# Fitting a nanobody to a DUF1801 protein

A surface that mixes exposed tyrosines and aliphatic patches with lysine, histidine and aspartate poses an awkward chemical problem. A binder must cover the greasy parts while giving the polar groups partners as good as the water they lose. The target here, a DUF1801 domain-containing protein from the Terrabacteria group, presented such a surface across its loops, strands and a helix.

Target sequence: MADLESVEARIWELLEPYREELEEATIYGMPSLRWPGSGSHDYFAAVQRSARKVSLYAIAVDTWPETLQPSSARFQSTRTGKATFSFPSLDDELASELEEFLRRLYVLYREHHSSATT

Starting nanobody: QVQLQESGGGLVQPGGSLRLSCAASGSISDIFQQGWYRQPPGKQREWVATIMDDDNTFYADSVKGRFAISRDNAKNTVYLQMNDLKPEDTAVYYCNADEGFEESWGQGTQVTVSS

Modelled complex:
């Protein structure tokens, strides 16, 4: 069985670059990153470790589903809900794809919130 | 566009139970998370419970173990089962739904816990 603490830590490592512009917050008691000054429901990412998996909630993917299209079928299958990605494990290939996906998603998320705040 | 309608509020004695319902209509396929908030008299609205699109549930500390959120997708309805009610649970209860970055809110239903 994969070490879910390590999976969670790896996902936060991939999210680290976004802390430069995003603020740390919580949503429903989960740690999250969101655009400064936005409502708690406008988070970029929230992470929840459970007994069998680590969940990444990335609500922007529902708004911009094209951000997932370049990813492999294997990575796309980690999406288990409209905004939910499930990782019972996270090998280097999936982590690399997650990193690229987050980068694509962040471009649109940042653009959306920068336009709204300026 | 999603419309939300709460029901099930009322007057109940301490230690009693109520079940709130939140029926959703309209663009319901766009919903990815739903929840309940409450506004006690003279206080700011506070979060109570949420159910995510993967059925993970989350609760405010003040209601853990007493309240349970659930969803019936066939009826497009989210429920809040409230057990062991206390006077401090008195509030207007609002359901909400998130659709990407947009939120929809119901009109609220009054819950009063009084002897």
């Amino acid at each position: 069985m994969a070490d879910l603490e390590s999976v969670e830590a790896r996902i936060w490592e991939l999210l680290e670059p976004y802390r430069e512009e995003l603020e740390e917050a919580t949503i429903y008691g989960m740690p999250s990153l969101r655009w400064p000054g936005s409502g708690s429901h406008d988070y970029f990412a929230a992470v929840q470790r459970s007994a069998r998996k680590v969940s990444l909630y990335a609500i922007a993917v529902d708004t911009w589903p094209e951000t997932l299209q370049p990813s492999s079928a294997r990575f796309q299958s980690t999406r288990t809900g409209k905004a939910t990605f499930s990782f019972p494990s996270l090998d280097d290939e999936l982590a690399s794809e997650l990193e690229e996906f987050l980068r694509r998603l962040y471009v649109l998320y940042r653009e959306h919130h920068s336009s709204a705040t300026t | 566009q999603v419309q939300l309608q709460e029901s099930g509020g009322g007057l109940v004695q301490p230690g009693g139970s109520l079940r709130l319902s939140c029926a959703a209509s309209g663009s319901i396929s766009d919903i990815f998370q739903q929840g309940w908030y409450r506004q006690p008299p003279g206080k700011q609205r506070e979060w109570v419970a949420t159910i995510m699109d993967d059925d993970n549930t989350f609760y405010a500390d003040s209601v853990k173990g007493r309240f349970a959120i659930s969803r019936d997708n066939a009826k497009n309805t989210v429920y809040l089962q409230m057990n062991d009610l206390k006077p401090e649970d008195t509030a207007v209860y609002y359901c909400n739904a998130d659709e990407g970055f947009e939120e929809s809110w119901g009109q609220g239903t009054q819950v009063t816990v009084s002897s």

Nothing was measured: the structures were computed, and each effect on binding was inferred from a prediction of the interface. Residues are numbered sequentially along each chain, without an antibody numbering scheme. Every edit was to the binder, and each mutant was compared with the parent sequence, meaning the best design up to that point.

## The CDR2 and CDR3 faces

The first mutant was F58Y/F101W. In CDR2, F58 lay against target Y28, M30 and Q48, while F101 in CDR3 spread over target D42, I59, A60, T63, W64, Y109 and H112. The prediction was essentially no change in binding, so the parent sequence stayed. The tyrosine left target Y28 but hydrogen-bonded to target Y57. The tryptophan kept target W64, Y109 and H112 and hydrogen-bonded to T63. These aromatic exchanges seemed to trade contacts about evenly.

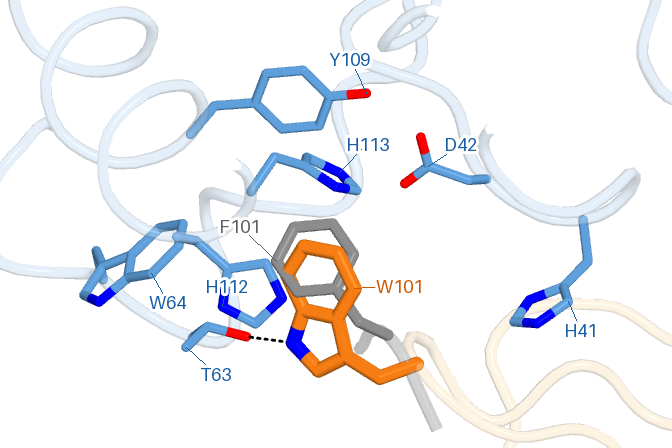
F101W near target T63, W64, Y109 and H112, with the old side chain gray, the new one orange and target residues blue. Each close-up shows one of several predicted models, with close polar atoms joined by dashes; the text counts only contacts that most of the models share.

D53R replaced a CDR2 aspartate that rested on target G81 and K82 and hydrogen-bonded to T84 and the backbone of K82 and A83. Here the edit sharply lowered predicted binding, and no reliable pose emerged. A long cation was probably a poor substitute for a compact hydrogen-bond acceptor, especially beside a lysine.

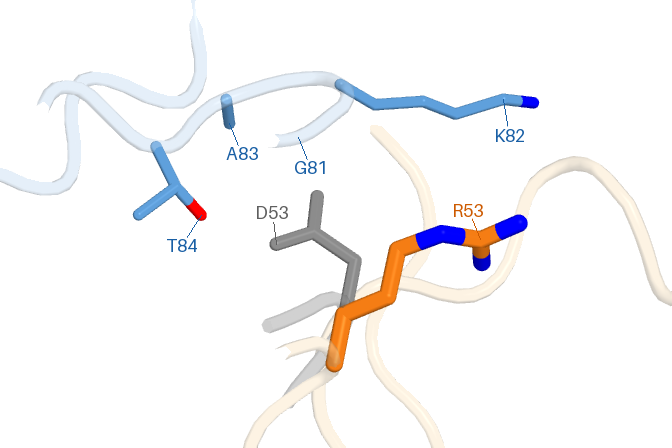
D53R beside target G81, K82, A83 and T84.

M52F changed the adjacent CDR2 methionine, which lay against target Y28 and Y57. Predicted affinity increased greatly, and this mutant became the parent sequence. The phenylalanine touched the same tyrosines, but its neighbors gained contacts: binder F32 reached target D62, binder D53 formed a salt bridge with target K82, and binder D54 hydrogen-bonded to target T80. A rigid ring may have fitted the tyrosines better than a flexible chain, helping to seat the whole loop.

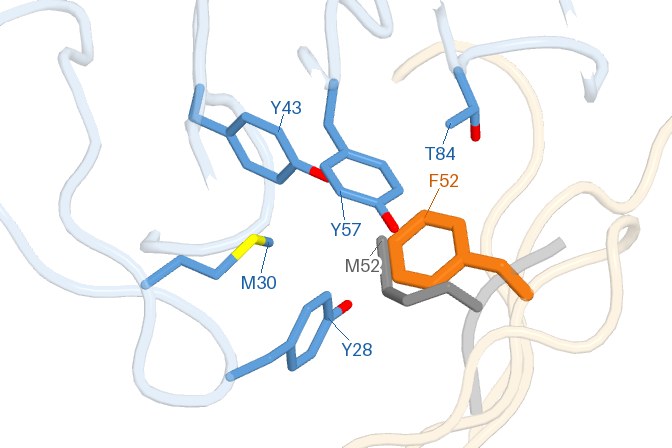
M52F with target Y28, M30, Y43 and Y57.

## Around target Y28 and H41

Q33N shortened a CDR1 glutamine that touched and hydrogen-bonded to target Y28. This mutant's modelled engagement with the target faded. The asparagine kept both interactions, but binder D98 lost target H41, and the salt bridge from binder D53 disappeared. The cost seemed to arise from small rearrangements elsewhere, which the local contacts did not explain.

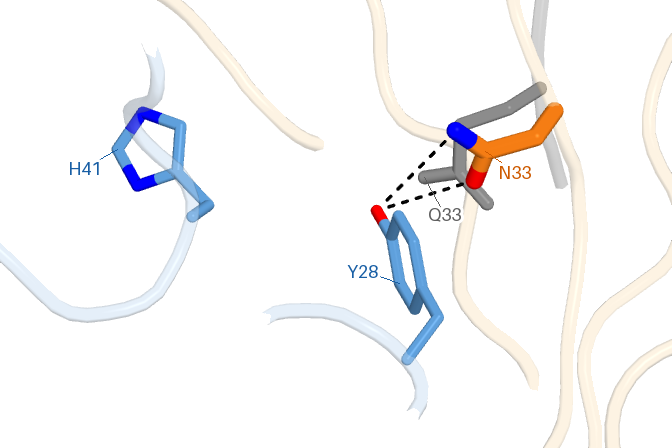
Q33N near target Y28 and H41.

D54Q/F58L/F101Y altered three separate patches. D54 had touched target T80 and T84, F58 had covered target Y28, M30, Q48 and Y57, and F101 had occupied its broad patch around target W64. The complex was predicted to form much less readily. The pose shifted, leaving the glutamine grazing target T80, the leucine on G29 and Q48, and the tyrosine on T63 alone. Binder F52 also slipped off target Y28. No single edit could be blamed.

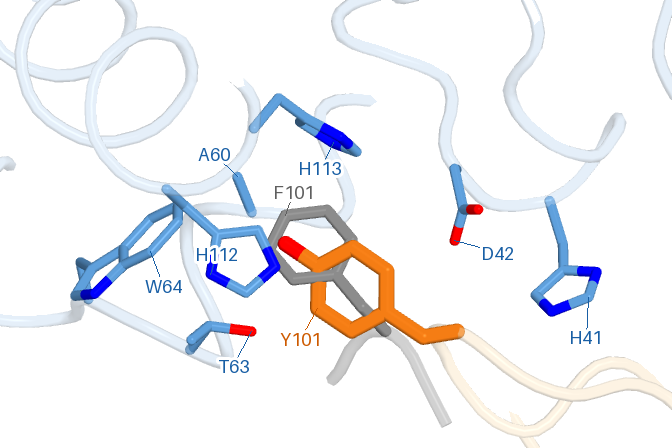
F101Y with target D42, A60, T63, W64 and H112.

T50W put the largest side chain in place of a small CDR2 residue that sat against target Y28. The prediction was a far worse binder, with no dependable placement on the target. Binder Q33, W47 and F52 already surrounded that tyrosine, so there was probably no room for an indole.

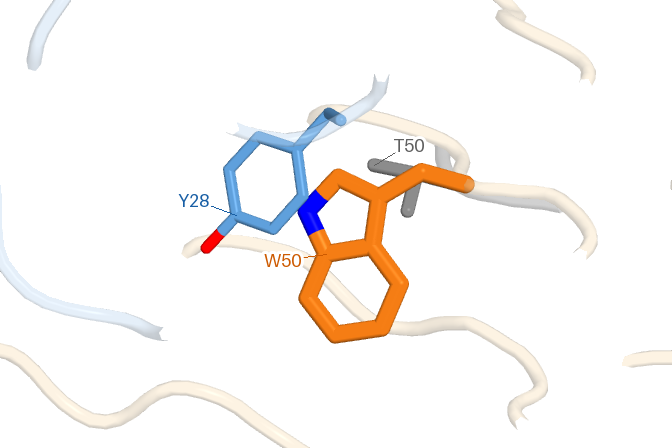
T50W next to target Y28.

E103A trimmed a CDR3 glutamate that leaned on target H41. Here the edit kept predicted binding about steady, and it was not retained. Alanine still touched the histidine, and binder W105 joined it, although binder Q33 and F58 lost interactions with target Y28. The carboxylate appeared to be dispensable.

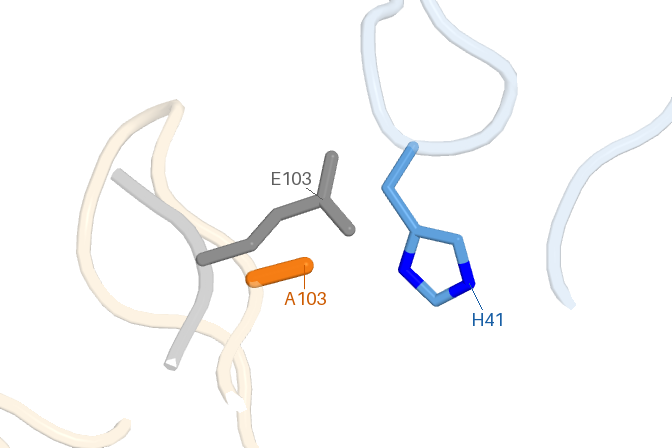
E103A beside target H41.

## CDR2 and the target's K82 loop

F52T/D53T replaced both the ring on target Y28 and Y57 and the aspartate paired with target K82. Relative to the parent sequence, computed affinity decreased steeply. Threonine at 52 reached only target Y57. Threonine at 53 kept the hydrogen bond to the backbone of target K82 but could not form a salt bridge. Lost aromatic surface and lost charge were both plausible causes.

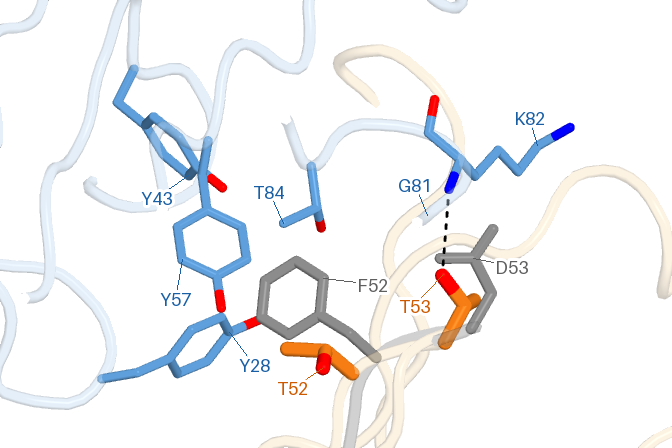
F52T/D53T with target Y28, Y57, G81, K82 and T84.

S29G/F52M/E103K restored methionine against the target tyrosines, changed a CDR1 serine whose backbone bonded to target K82, and reversed the charge beside target H41. Predicted engagement weakened greatly. Glycine kept the backbone bond, and lysine hydrogen-bonded to the backbone of target H41. However, the contacts that had arrived with M52F all vanished. That pointed toward position 52, without clearing the other edits.

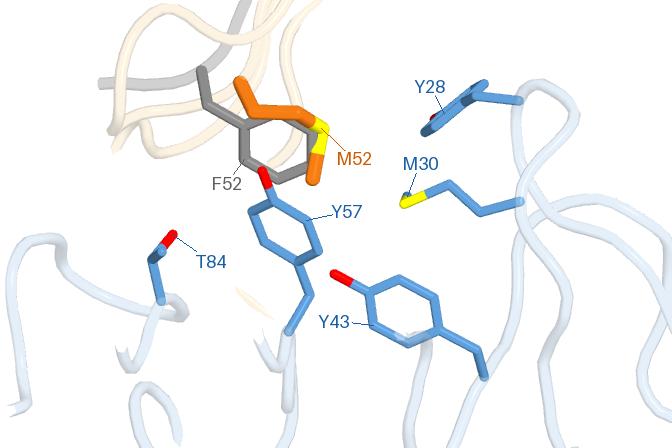
F52M among target Y28, M30, Y43 and Y57.

F32A/D53N/F58L removed the CDR1 ring from target I59, D62, K82 and A83, neutralized the partner of target K82, and replaced the ring lying over target M30 and Q48. The complex was expected to form far less readily, and it had no trustworthy pose. Giving up aromatic packing and an ion pair together probably left too little to locate the binder.

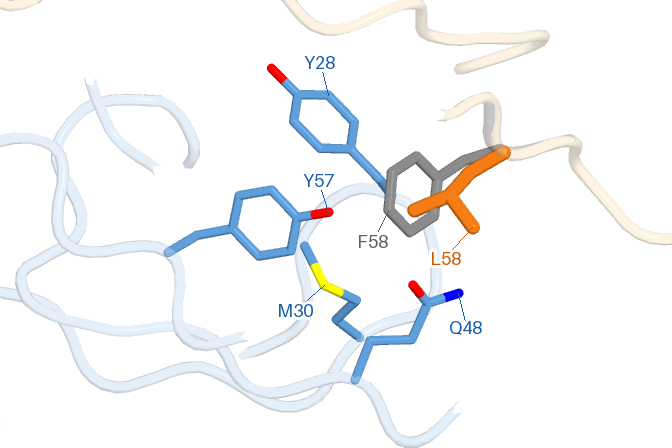
F58L, with the mutant laid onto the earlier design's pose, near target Y28, M30, Q48 and Y57.

D53N/D54T/N56D rearranged the polar tip of CDR2, where D53 paired with target K82, D54 hydrogen-bonded to target T80, and N56 hydrogen-bonded to target Y57. The prediction was a much worse binder, again without a credible pose. The new aspartate at 56 did not make up for the changes at 53 and 54, suggesting that the placement of polar groups mattered.

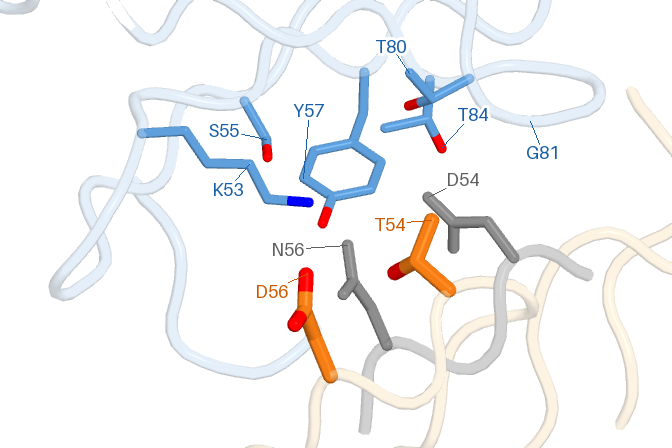
D54T/N56D with target K53, S55, Y57, T80 and T84.

## The aromatic patches by target D62 and Y57

G100T/F101E changed a CDR3 glycine whose backbone bonded to target D62, along with the ring covering target I59, W64 and their neighbors. Here the edits lowered modelled binding severely. Threonine touched and hydrogen-bonded to target D62, but glutamate held only a hydrogen bond to T63. The new polar contacts apparently could not repay the lost packing, and the added acid near target D62 may have been unwelcome.

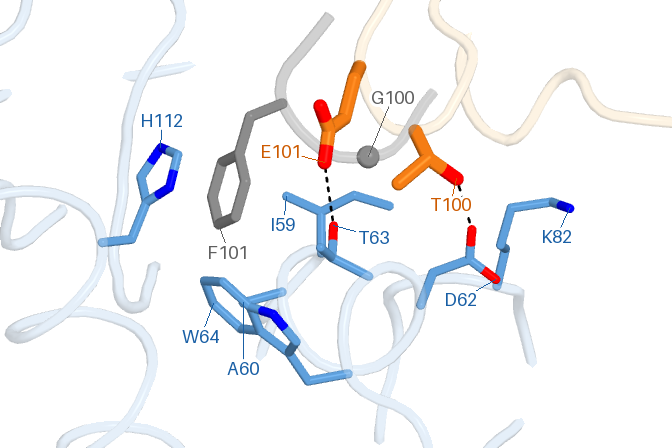
G100T/F101E near target I59, D62, T63, W64 and H112.

F52I tested a branched aliphatic side chain where the ring met target Y28 and Y57. Predicted affinity decreased. Isoleucine kept target Y57 but lost Y28, and binder D53 and D54 lost their links to the target K82 side chain and T80. Taken with methionine and threonine, this suggested that position 52 needed the shape of a flat ring as well as hydrophobicity.

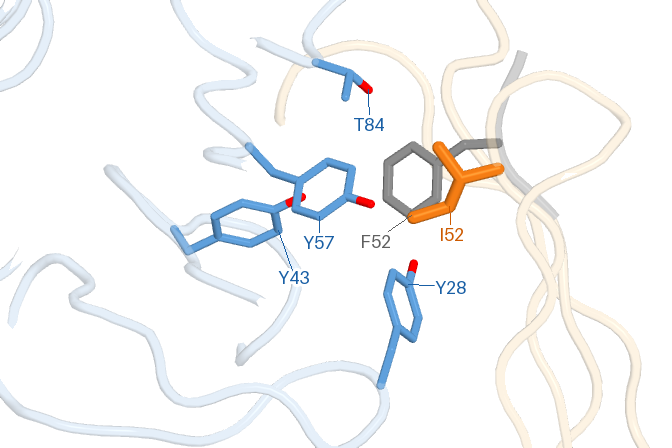
F52I with target Y28, Y43, Y57 and T84.

F101E on its own replaced the ring that stretched from target D42 to H112. Computed engagement fell a long way. The glutamate found no lasting partner, and binder Y37 came away from target H41. This edit was therefore enough to do serious harm, probably by exchanging broad packing for a charge unsuited to a patch of nonpolar and acidic groups.

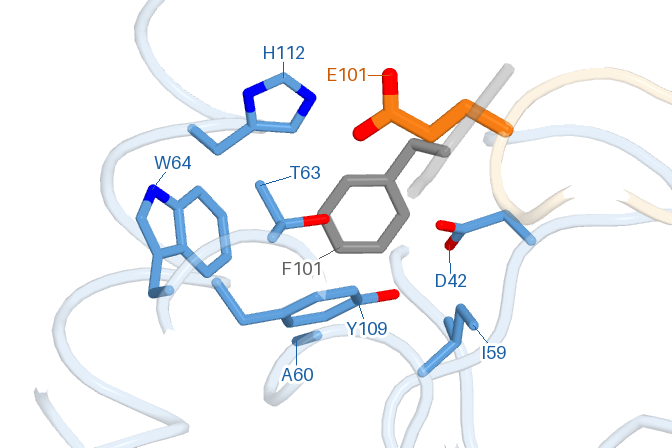
F101E with target D42, I59, W64, Y109 and H112.

T57I/G100F changed a CDR2 threonine with no persistent target contact and the glycine bonded to target D62. The complex was predicted to form more readily, and both edits entered the parent sequence. The isoleucine also made no persistent contact, whereas the phenylalanine lay against target D62. Binder N56 gained a hydrogen bond to target K53, though CDR1 lost some contacts. Extra surface buried by the ring was a plausible reason, but an indirect effect of the isoleucine could not be excluded.

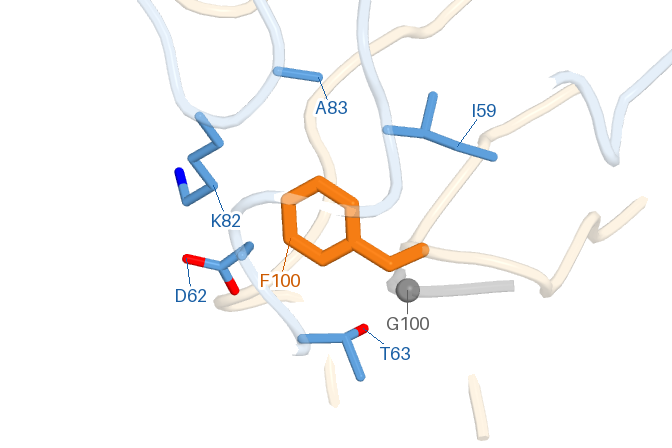
G100F near target I59, D62, T63, K82 and A83.

## Where the three CDRs meet the target

F32H made the CDR1 ring on target I59, K82 and A83 smaller and more polar. The prediction was a far worse binder. Histidine touched the same residues, but binder D53 lost its salt bridge and the CDR3 rings moved, with F101 leaving target I59. An imidazole probably paid more to shed water and gained less from this largely aliphatic surface.

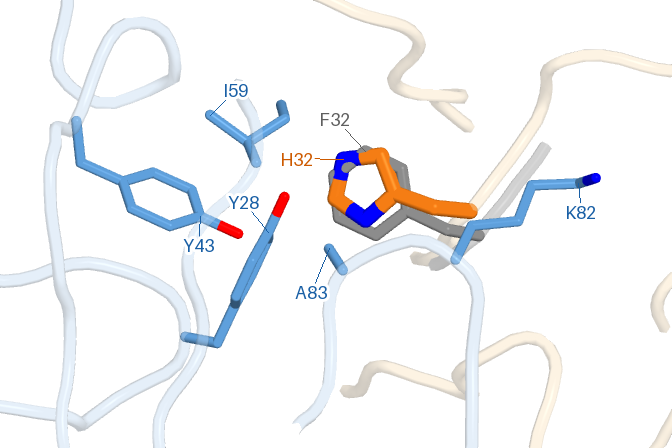
F32H against target I59, K82 and A83.

F58N/D98K replaced the ring on target M30 and Q48 and a CDR3 aspartate hydrogen-bonded to target Y28 and H41. Here the edits lowered predicted binding greatly. Asparagine bonded to target Q48 and the backbone of Y28, while lysine lay along target Y28, H41, Y43 and I59. Binder D53 lost the side chain of target K82. The new contacts may have come at the price of burying a positive charge, though the edits were not separated.

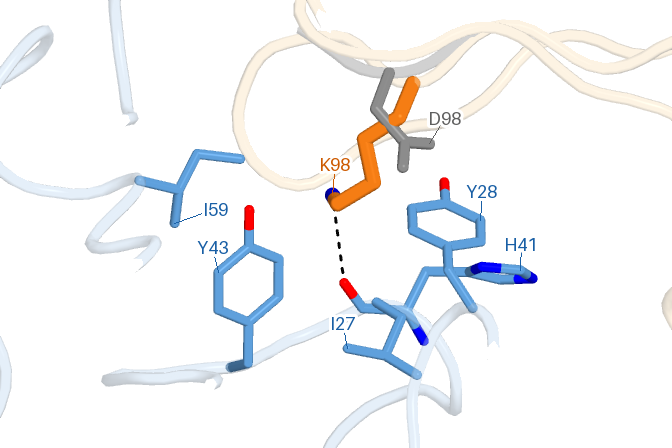
D98K among target Y28, H41, Y43 and I59.

F32Y/D54H/N56S added a hydroxyl to the ring on target I59, K82 and A83. It also replaced the aspartate on target T80 and T84 and the asparagine bonded to target K53 and Y57. Modelled affinity decreased. The tyrosine kept its packing and bonded to target Y28, the histidine settled on target Y57 and T84, and the serine made no stable contact. The lost CDR2 hydrogen bonds offered one explanation.

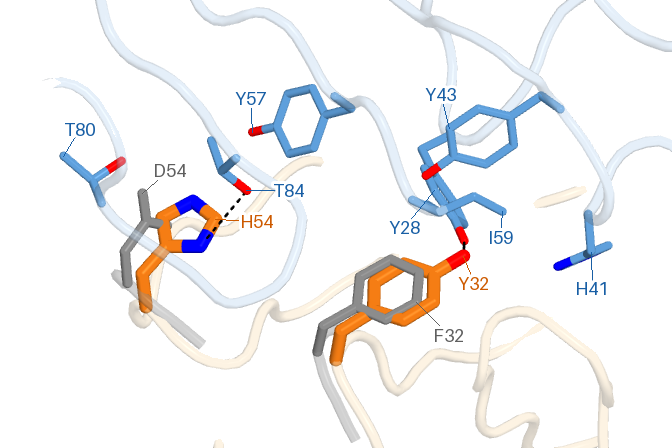
F32Y/D54H with target Y28, Y57, I59, T80 and T84.

Q33N/F58S/F101G shrank the residue against target Y28, the ring over target M30 and Q48, and the ring on the patch around target W64. Predicted engagement intensified, and all three edits were kept. Asparagine hydrogen-bonded to target Y28 and serine to its backbone, while glycine only brushed target H41. The backbones of binder S29 and I31 bonded to target K82, and binder F100 now covered target I59, D62, K82 and A83.

Removing bulk may have let the binder reseat itself, with F100 supplying packing that had been unavailable when F101E was tried. No edit could take sole credit, and Q33N alone had been unfavorable in an earlier parent sequence.

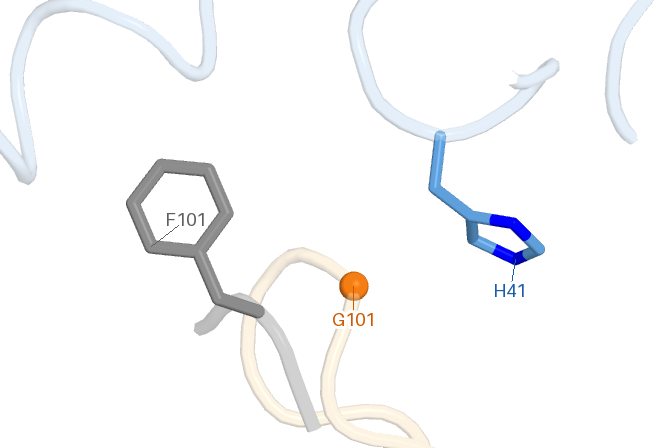
F101G near target H41, with the old binder laid onto the new pose.

## The whole interface

That mutant was the best design overall, differing from the start by Q33N/M52F/T57I/F58S/G100F/F101G. It was predicted to bind far better than the starting nanobody, and its interface was modelled with confidence.

Final nanobody: QVQLQESGGGLVQPGGSLRLSCAASGSISDIFNQGWYRQPPGKQREWVATIFDDDNISYADSVKGRFAISRDNAKNTVYLQMNDLKPEDTAVYYCNADEFGEESWGQGTQVTVSS

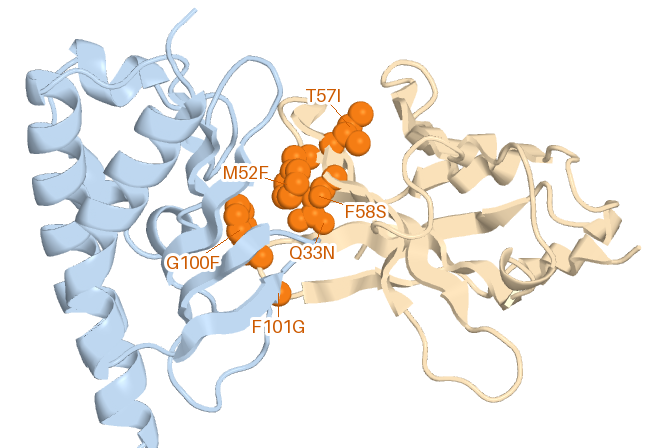
The final complex, with the target pale blue, the binder pale orange and side chains that differ from the start as orange spheres.

The predictions favored an aromatic core flanked by well-placed polar groups. Target Y28 and Y57 were best served by phenylalanine at binder position 52, the clearest gain from a single edit, with a small threonine at 50. Target I59, K82 and A83 suited a nonpolar ring at binder position 32. The target's K82 loop favored aspartate at 53, and binder D54 and N56 supplied hydrogen bonds to target T80, K53 and Y57.

In CDR3, the better designs kept an aromatic residue at 100 or 101, near target I59 and D62. Small residues at 58 and 101 were favored only together, alongside N33 and F100, while position 103 tolerated alanine. The predictions argued against tryptophan at 50, arginine at 53, histidine at 32, glutamate at 101 and nonaromatic residues at 52.